# Antibody Fv variants against a PadR-family transcription regulator

The target was Transcription regulator PadR N-terminal domain-containing protein.

Target sequence: MIPLARLTPATVDVLRVLLDDGASVWGMLVIKRTGRPAGSVYPILERLEGAGWVASSWEPDTDRSGPRRRLYELTGDGAQAARSAVERFDAAALAKAPKTAKRPTAAAVRLSGAEARA

Starting Fv, with its heavy chain (HC) and light chain (LC) each numbered sequentially: VH: EVQLVESGGGLVQPGRSLRLSCTASGFTDGLPFISWVRQAPGKGLEWVAEILDPKYEYHTEYAESVKGRFTISRDDSKSIVYLQMNSLRTEDTALYYCTRQSFYKDPWSFNYYVAMDVWGKGTTVTVSS VL: DIQMTQSPSSVSASVGDRVTITCRASQSVDDELNWYQQKPGKAPKLLIYAADTLQSGVPSRFSGSGSGTDFTLTISSLQPEDFASYFCQQSDGSRFTFGGGTKVEME

In silico complex, binder last:
Amino acid sequence: MIPLARLTPATVDVLRVLLDDGASVWGMLVIKRTGRPAGSVYPILERLEGAGWVASSWEPDTDRSGPRRRLYELTGDGAQAARSAVERFDAAALAKAPKTAKRPTAAAVRLSGAEARA
Amino acid sequence: EVQLVESGGGLVQPGRSLRLSCTASGFTDGLPFISWVRQAPGKGLEWVAEILDPKYEYHTEYAESVKGRFTISRDDSKSIVYLQMNSLRTEDTALYYCTRQSFYKDPWSFNYYVAMDVWGKGTTVTVSS
Amino acid sequence: DIQMTQSPSSVSASVGDRVTITCRASQSVDDELNWYQQKPGKAPKLLIYAADTLQSGVPSRFSGSGSGTDFTLTISSLQPEDFASYFCQQSDGSRFTFGGGTKVEME
Repeated sequence: MIPLARLTPATVDVLRVLLDDGASVWGMLVIKRTGRPAGSVYPILERLEGAGWVASSWEPDTDRSGPRRRLYELTGDGAQAARSAVERFDAAALAKAPKTAKRPTAAAVRLSGAEARA
Repeated sequence: EVQLVESGGGLVQPGRSLRLSCTASGFTDGLPFISWVRQAPGKGLEWVAEILDPKYEYHTEYAESVKGRFTISRDDSKSIVYLQMNSLRTEDTALYYCTRQSFYKDPWSFNYYVAMDVWGKGTTVTVSS
Repeated sequence: DIQMTQSPSSVSASVGDRVTITCRASQSVDDELNWYQQKPGKAPKLLIYAADTLQSGVPSRFSGSGSGTDFTLTISSLQPEDFASYFCQQSDGSRFTFGGGTKVEME
């Protein structure tokens, strides 16, 4: 499992939703509960999955009509790390600690359709 | 070269319907996330709607001002995104832009930032008696 | 929805001037704020994302700063091609909103 280098409010919000549910959560429900853009939440979930914090699966085909939903849940190690991360973030916010290290001069990498585009 | 071209604008009476098209070309990984943004004459920009790709279940969001009246959809086989505009009102009069919504990976966190980095030239919709 | 308030609505300036435009959000948007430039008769162009990060190809005379609710776009030395309208836009909420715009025009 790859640890986080820096915590952001967007990532913490996603982790809180996954912690609160305790079970697998539909990606659209994560968007709704965080109130954050889909174009941010879905890539965060995929990055968390690539780091071993989250696992995803397709909803089993049961009684519900319509397309299968992609569900997300914390891994065992991910749940422990997420609880610790949220606690540290909340403690830093109460102490009015400075934000984590400033972004380096290189900008965030624009994805040309790789992880989020067809 | 990536390009977005809007079409389908025109003059229409209040209460009527119109469908805008956004044709995409030059995108090697398929049709990206698309937003519609409009600009009333002499006014600022207003985001209208978005549609993501099949990987994200074609997720849609709408501005409150158009929710229930407008429907965004896409046909990936034709590289076209549609904006179906029903129950048009005079305040819907605007130049309608189709945009690519891109997201930027933060190398220092798990965060992604979202912005609209490719814009078409727009198509004009006039809603008038 | 998150309301974005820009000021001033317009500014008259000369080539070489330092121009500062402000944007205020009705609630915190962290650093999820973008700036766009729009020249007359043209589509908007992304200048800055994540409050302070220049889009590729944007000249270094443009800079952004701020976090939370208060944001600033600065043009350190105005050039003739910089006379345009500028818009901030939050990408913190699931529904994006723009500021009302600031027109930078020649004195």

All structures and binding outcomes here were predicted, with no affinity measurements behind them.

## HC H59V/LC S91M

With HC H59V/LC S91M, the modelled interface deteriorated relative to the starting design, which remained the template. HC H59 in CDR-H2 had rested against target M28, I31 and A38, while LC S91 in CDR-L3 only grazed target P37. The mutant could not be placed reliably. Valine may have been too short to replace the histidine ring, but neither substitution was tested alone.

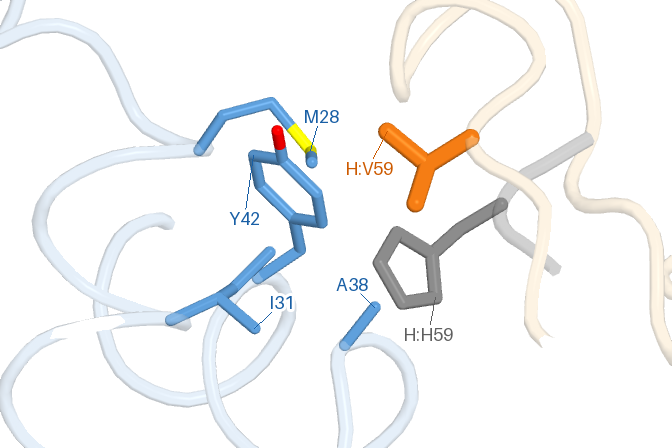
HC H59V near target M28, I31, A38 and Y42, with the old side chain gray, the new one orange and target residues blue. Here and below, any dashes link polar atoms that lie close in one sampled model; only those that persist from model to model count as bonds in the text.

## HC D106A/F110L

The CDR-H3 pair HC D106A/F110L was predicted to diminish binding and was dropped. HC D106 had formed a salt bridge with target R6, and HC F110 had filled a largely hydrophobic site lined by target L4, T11, R47, L48, A51 and W53. No dependable pose emerged. Either trimming the aspartate or replacing the ring with a smaller leucine could have been responsible.

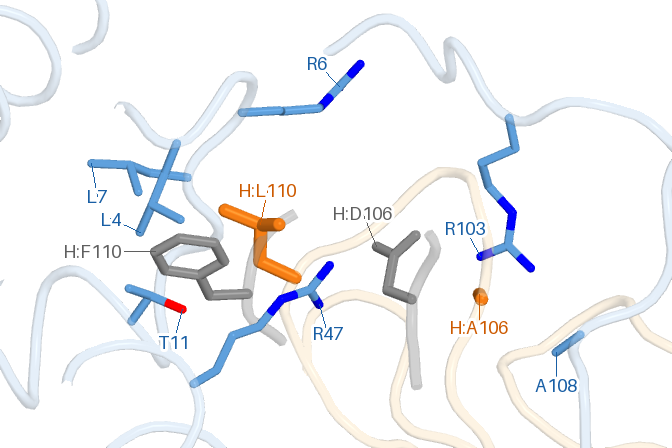
HC D106A/F110L with target L4, R6, T11 and R47.

## LC D92G/S94I

Predicted affinity was higher with LC D92G/S94I, and this CDR-L3 mutant became the template. Glycine gave up the salt bridge from LC D92 to target R36. LC I94 kept the serine's main-chain hydrogen bond with target G35 and added packing against target I31. HC Y112 and V114 lost contacts with target S40. The new hydrophobic contact may have outweighed these losses, although glycine's flexibility could also have contributed.

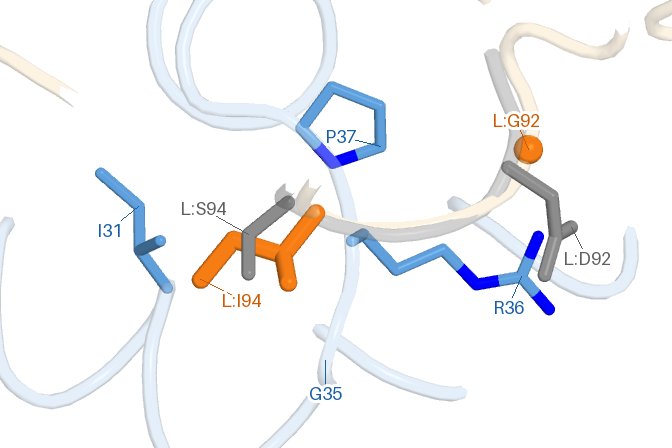
LC D92G/S94I beside target I31, G35, R36 and P37.

## HC Y113R/LC D30K

The HC Y113R/LC D30K mutant was far less likely to bind, by the model, and was discarded. LC D30 in CDR-L1 had lain against target P9 and paired with R36, whereas HC Y113 in CDR-H3 only brushed target R6. The mutant had no trustworthy pose. Both substitutions put positive charge near a target arginine, so repulsion was a plausible cause, along with removal of the salt bridge.

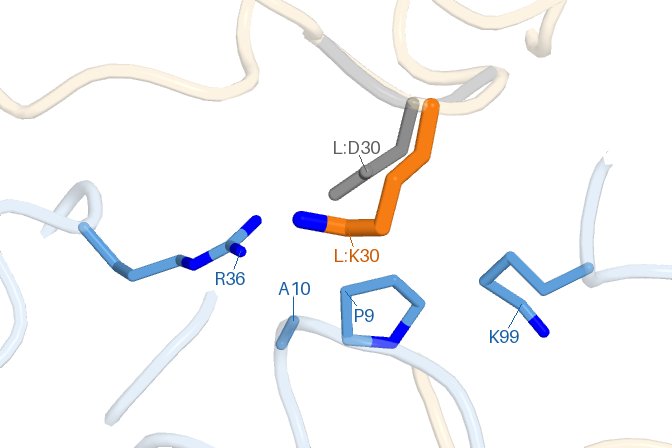
LC D30K, overlaid on the template's pose, with target P9, A10, R36 and K99.

## HC F27A/P32S

HC F27A/P32S left predicted affinity about level, and the template stood. Neither CDR-H1 residue had held a steady target contact, and the new HC S32 only just reached target G113. Contacts shifted elsewhere, including loss of the hydrogen bond from HC E57 to target W26, with no evident net effect.

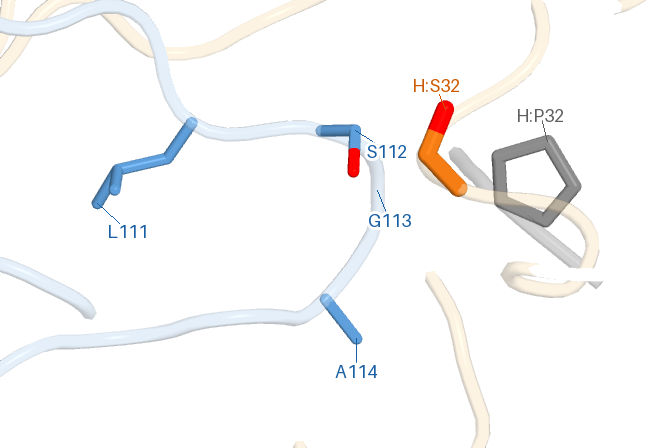
HC P32S near target L111, S112, G113 and A114.

## HC F33Y/K105W

HC F33Y/K105W was expected to hurt binding and was not kept. HC F33 in CDR-H1 had touched target G113, and HC K105 in CDR-H3 had lain along target R47 despite their like charges. Any relief of that repulsion was apparently insufficient. Both replacements added bulk and may have crowded the interface, but the mutant's placement was too uncertain to show this.

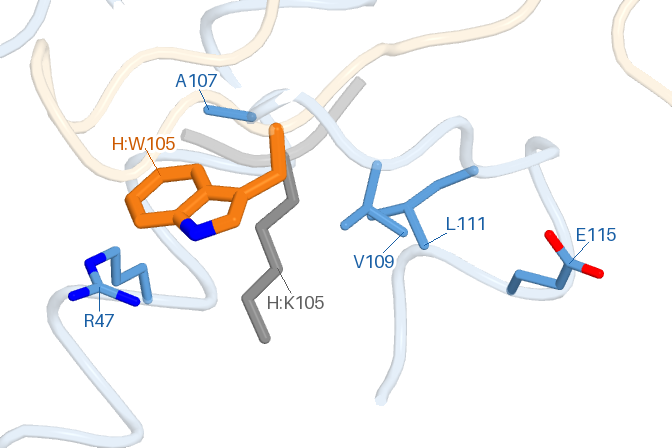
HC K105W among target R47, A107, V109, L111 and E115.

## HC E57M

The single substitution HC E57M made little difference to predicted binding, so glutamate stayed. In CDR-H2, HC E57 had hydrogen-bonded to target W26 and the backbone of R70. Methionine instead leaned on target W58, suggesting that nonpolar packing roughly compensated for the polar contacts.

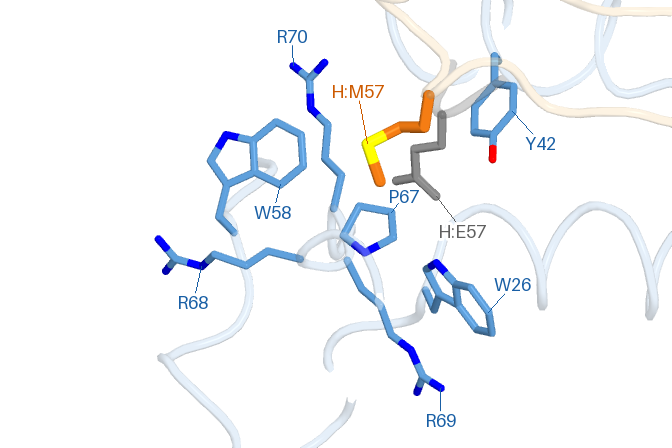
HC E57M with target W26, Y42, W58 and R70.

## HC F103I/W108D

The modelled interface improved with HC F103I/W108D, and both CDR-H3 substitutions entered the template. HC I103 kept the phenylalanine's packing against target G39 and P43, lost that against S112 and G113, and made a main-chain hydrogen bond with target L111. HC W108 had contacted target P104 and shared a backbone hydrogen bond with R6; aspartate only skimmed target R6 and A106.

Nearby, HC Y112 regained its backbone hydrogen bond to target S40 and reached I44. Shedding aromatic bulk may have let the loop settle better, though the credit could not be assigned to either substitution.

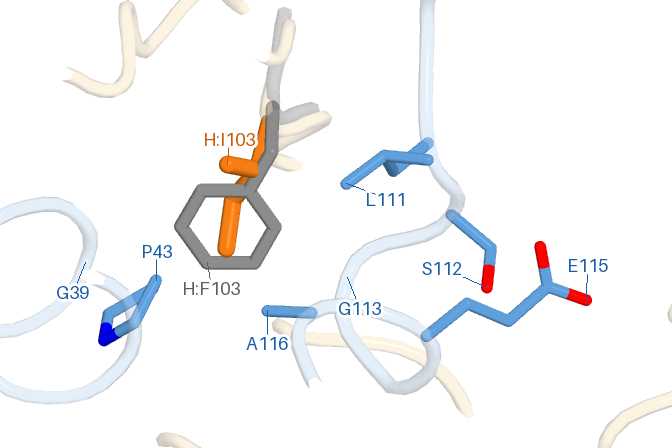
HC F103I near target G39, P43, L111, S112 and G113.

## HC Y112V

On its own, HC Y112V was predicted to boost binding, and it was carried forward. Valine preserved the backbone hydrogen bond to target S40 and the packing against P43 and I44, while exchanging packing on R47 for packing on S40. Its CDR-H3 neighbor HC F110 gained a backbone hydrogen bond to target R47 and contact with W53, although some packing was lost elsewhere. A compact, branched side chain seemed to fit this target helix better than tyrosine.

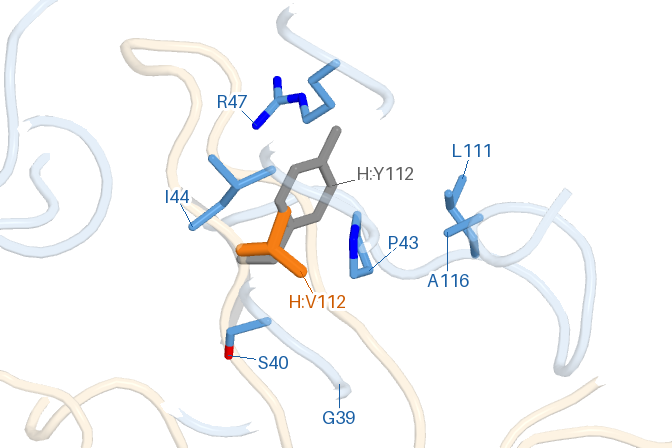
HC Y112V against target S40, P43, I44 and R47.

## HC D53V/LC G93S

By the model, HC D53V/LC G93S was more likely to bind, and it became the template. HC position 53 in CDR-H2 had no stable target contact in either form. LC position 93 in CDR-L3 stayed at the fringe of target G35, R36 and P37. Elsewhere, HC H59 recovered contact with target I31, while HC V114 left target S40 and LC E32 lost its salt bridge to target R36. These contacts did not explain the gain.

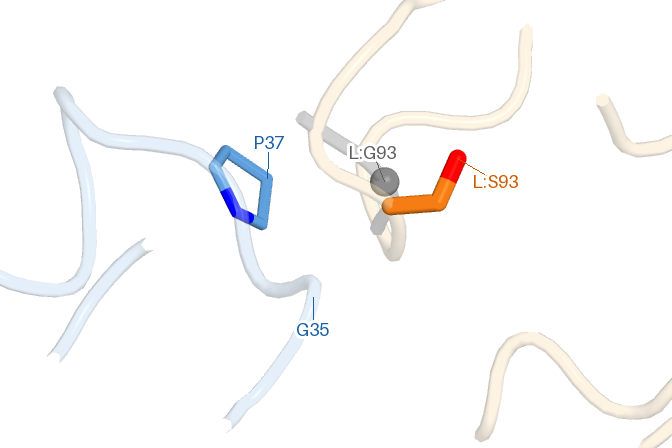
LC G93S beside target G35 and P37.

## HC G30R/Y56F

Predicted affinity hardly moved with HC G30R/Y56F, which was not adopted. HC position 30 in CDR-H1 engaged the target neither before nor after. In CDR-H2, HC F56 retained the tyrosine's packing against target Y42, P43 and E46 but lost the hydrogen bond to E46. The hydroxyl therefore appeared dispensable.

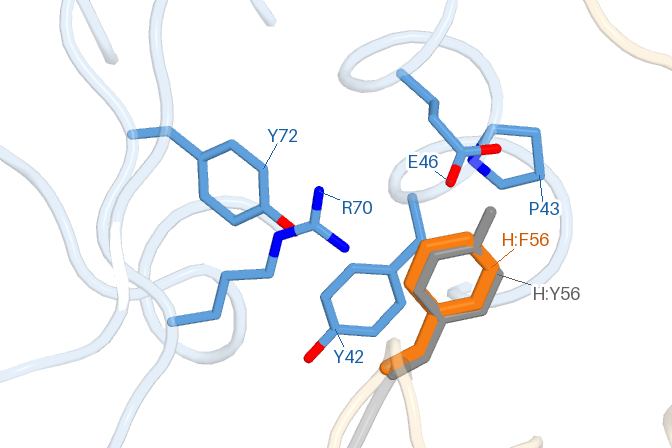
HC Y56F with target Y42, P43 and E46.

## LC T53N

LC T53N was expected neither to help nor to hurt, and the template was retained. The CDR-L2 threonine had made only glancing contact with target T105, and asparagine made no lasting contact. The salt bridge from LC E32 to target R36 returned, while HC E57 stopped packing against target W58.

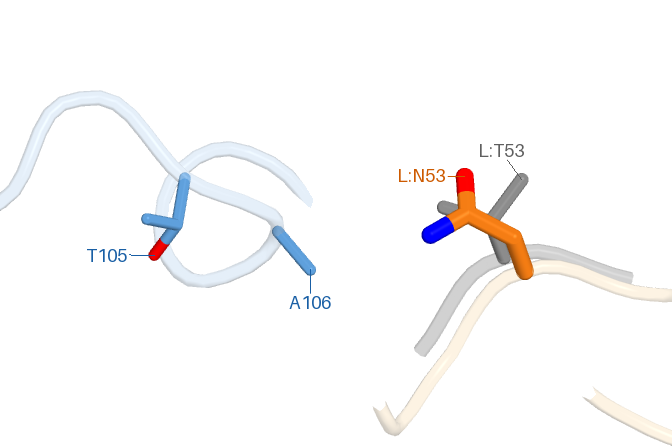
LC T53N near target T105 and A106.

## HC F33S/LC T53N

The combination HC F33S/LC T53N gave much the same predicted binding as the template and was set aside. Serine removed the packing of HC F33 against target G39, and LC N53 again held no steady contact. The pose shifted, with HC V114 reaching target S40 and HC E57 losing contacts with target W58 and R70. The CDR-H1 ring did not seem essential.

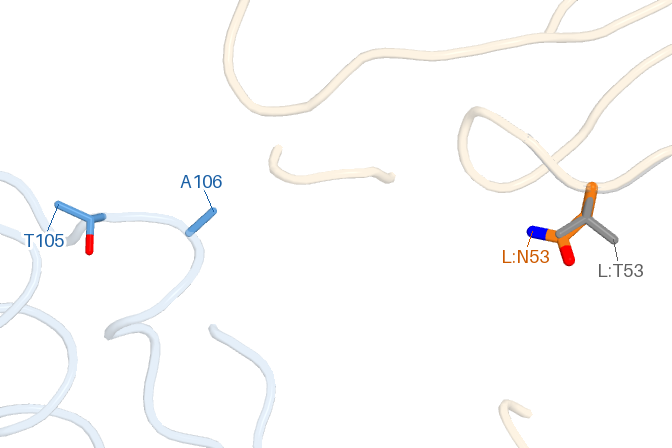
LC T53N in the double mutant, with target T105 and A106.

## HC L31I/LC Y49R

With HC L31I/LC Y49R, the modelled interface was about as good as before, and the template stayed. HC position 31 in CDR-H1 had no steady contact either way. Framework residue LC Y49 had rested on target A108, a contact arginine did not keep. Target R110 lost its packing with HC Y104 and its salt bridge with HC D117, but also moved clear of the like-charged HC R100, so these effects may have cancelled.

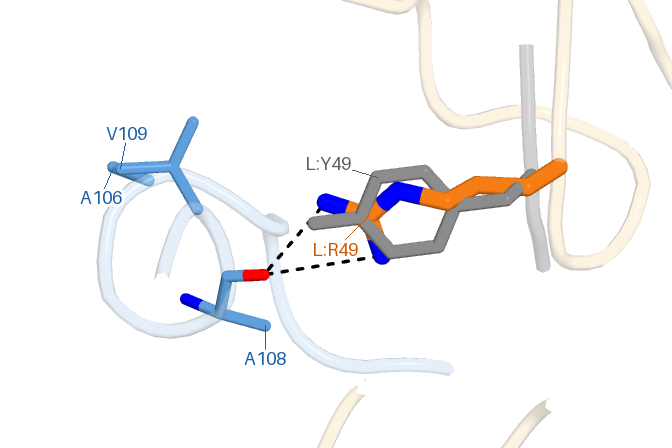
LC Y49R near target A106, A108 and V109.

## HC Y56F/D106N

HC Y56F/D106N was predicted to leave binding essentially unchanged and was not carried forward. HC F56 still lay against target Y42 and P43 but no longer engaged E46. HC N106 kept the backbone hydrogen bond to target R47 without the salt bridge to R6. That tolerance hinted that F110L had caused the predicted loss in HC D106A/F110L, although alanine might be less acceptable than asparagine.

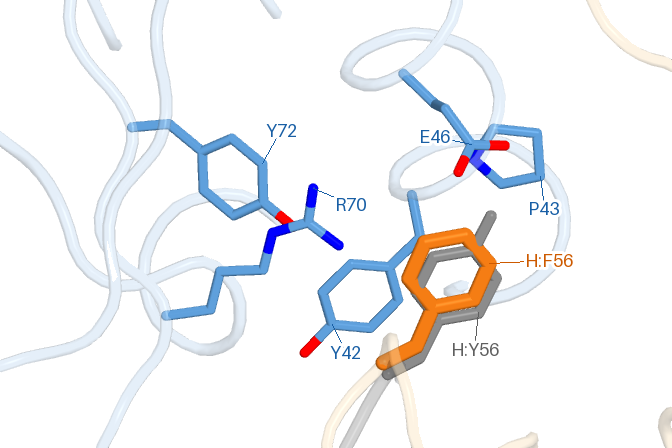
HC Y56F alongside target Y42, P43, E46, R70 and Y72.

## HC I103R/Y104I

No clear change in predicted affinity followed HC I103R/Y104I, so the template was kept. The new CDR-H3 arginine still touched target P43 but lost the isoleucine's packing and main-chain hydrogen bond with target L111. HC I104 did not maintain the tyrosine's contacts with target A108 and R110. The pose shifted, and fresh contacts from HC F33 to target P43 and HC V114 to target S40 may have offset the losses.

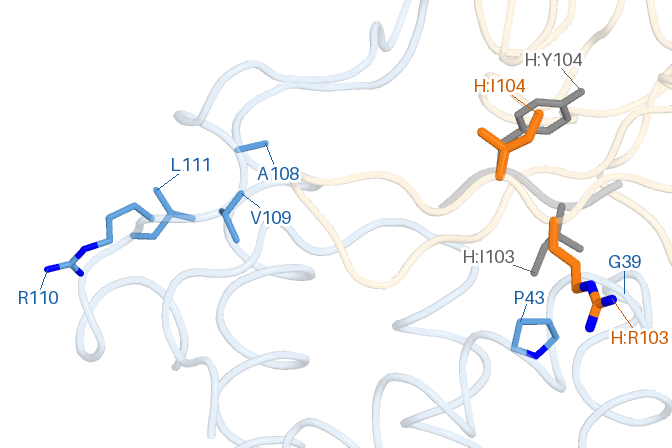
HC I103R/Y104I with target P43, A108, R110 and L111.

## HC R100N/P107F

The HC R100N/P107F mutant was about as likely to bind as the template, by the model, and did not replace it. In CDR-H3, asparagine removed a positive charge near target R110 and only grazed S112 and G113. Phenylalanine exchanged the proline's contact with target A107 for P104 and A106, and HC D108 gained a salt bridge with target R6. These changes looked favorable, leaving the flat outcome unexplained.

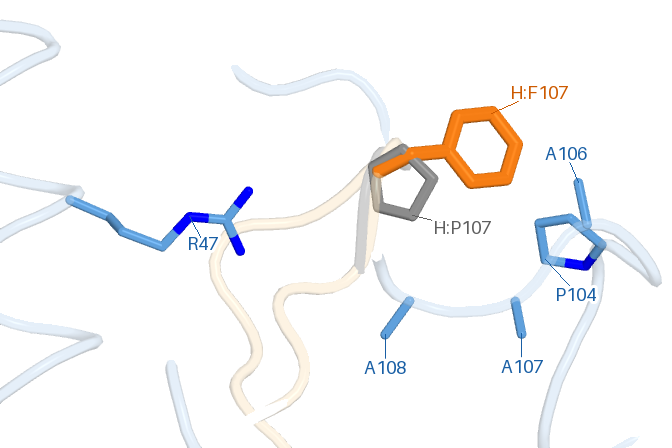
HC P107F near target P104, A106, A107 and A108.

## The final design and what the predictions favored

The best design overall was the template formed by HC D53V/LC G93S. Relative to the start, it carried HC D53V/F103I/W108D/Y112V and LC D92G/G93S/S94I. Its predicted affinity was far higher, and its interface was modelled with confidence.

Final sequence: VH: EVQLVESGGGLVQPGRSLRLSCTASGFTDGLPFISWVRQAPGKGLEWVAEILVPKYEYHTEYAESVKGRFTISRDDSKSIVYLQMNSLRTEDTALYYCTRQSIYKDPDSFNVYVAMDVWGKGTTVTVSS VL: DIQMTQSPSSVSASVGDRVTITCRASQSVDDELNWYQQKPGKAPKLLIYAADTLQSGVPSRFSGSGSGTDFTLTISSLQPEDFASYFCQQSGSIRFTFGGGTKVEME

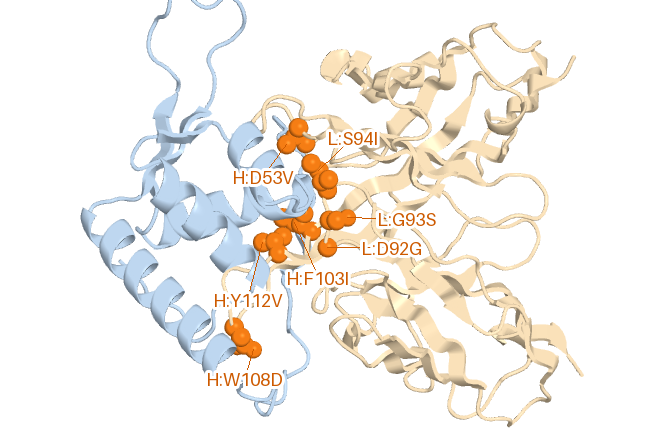
The whole final complex, with the target pale blue, the binder pale orange and side chains that differ from the start as orange spheres.

The predictions favored a CDR-H3 fitted closely to the target helix spanning G39 to R47. That meant an aromatic ring at HC 110 in the site around target L4, L48 and W53, a compact valine at HC 112 against target P43 and I44, and backbone hydrogen bonds from the loop to target R47. Isoleucine at HC 103 and aspartate at HC 108 were favored together over large aromatics. Of the retained substitutions, only HC Y112V was tested alone.

Around this core, the preferred design kept HC H59 against target M28, I31 and A38, an aromatic ring at HC 56 over target Y42, and a hydrophobic LC I94 reaching target I31. Acidic LC D30 faced target R36, and LC D31 and HC K55 made untested salt bridges with target R103 and E46, respectively. The HC Y56 hydroxyl and the charges at HC 57, HC 106 and LC 92 appeared expendable.

The predictions argued most strongly against adding positive charge at LC 30 and HC 113 together, near target R36 and R6. They also disfavored the pairs that shrank HC H59 or HC F110, and the pair that enlarged HC F33 and K105, although none of these losses was traced to a single position.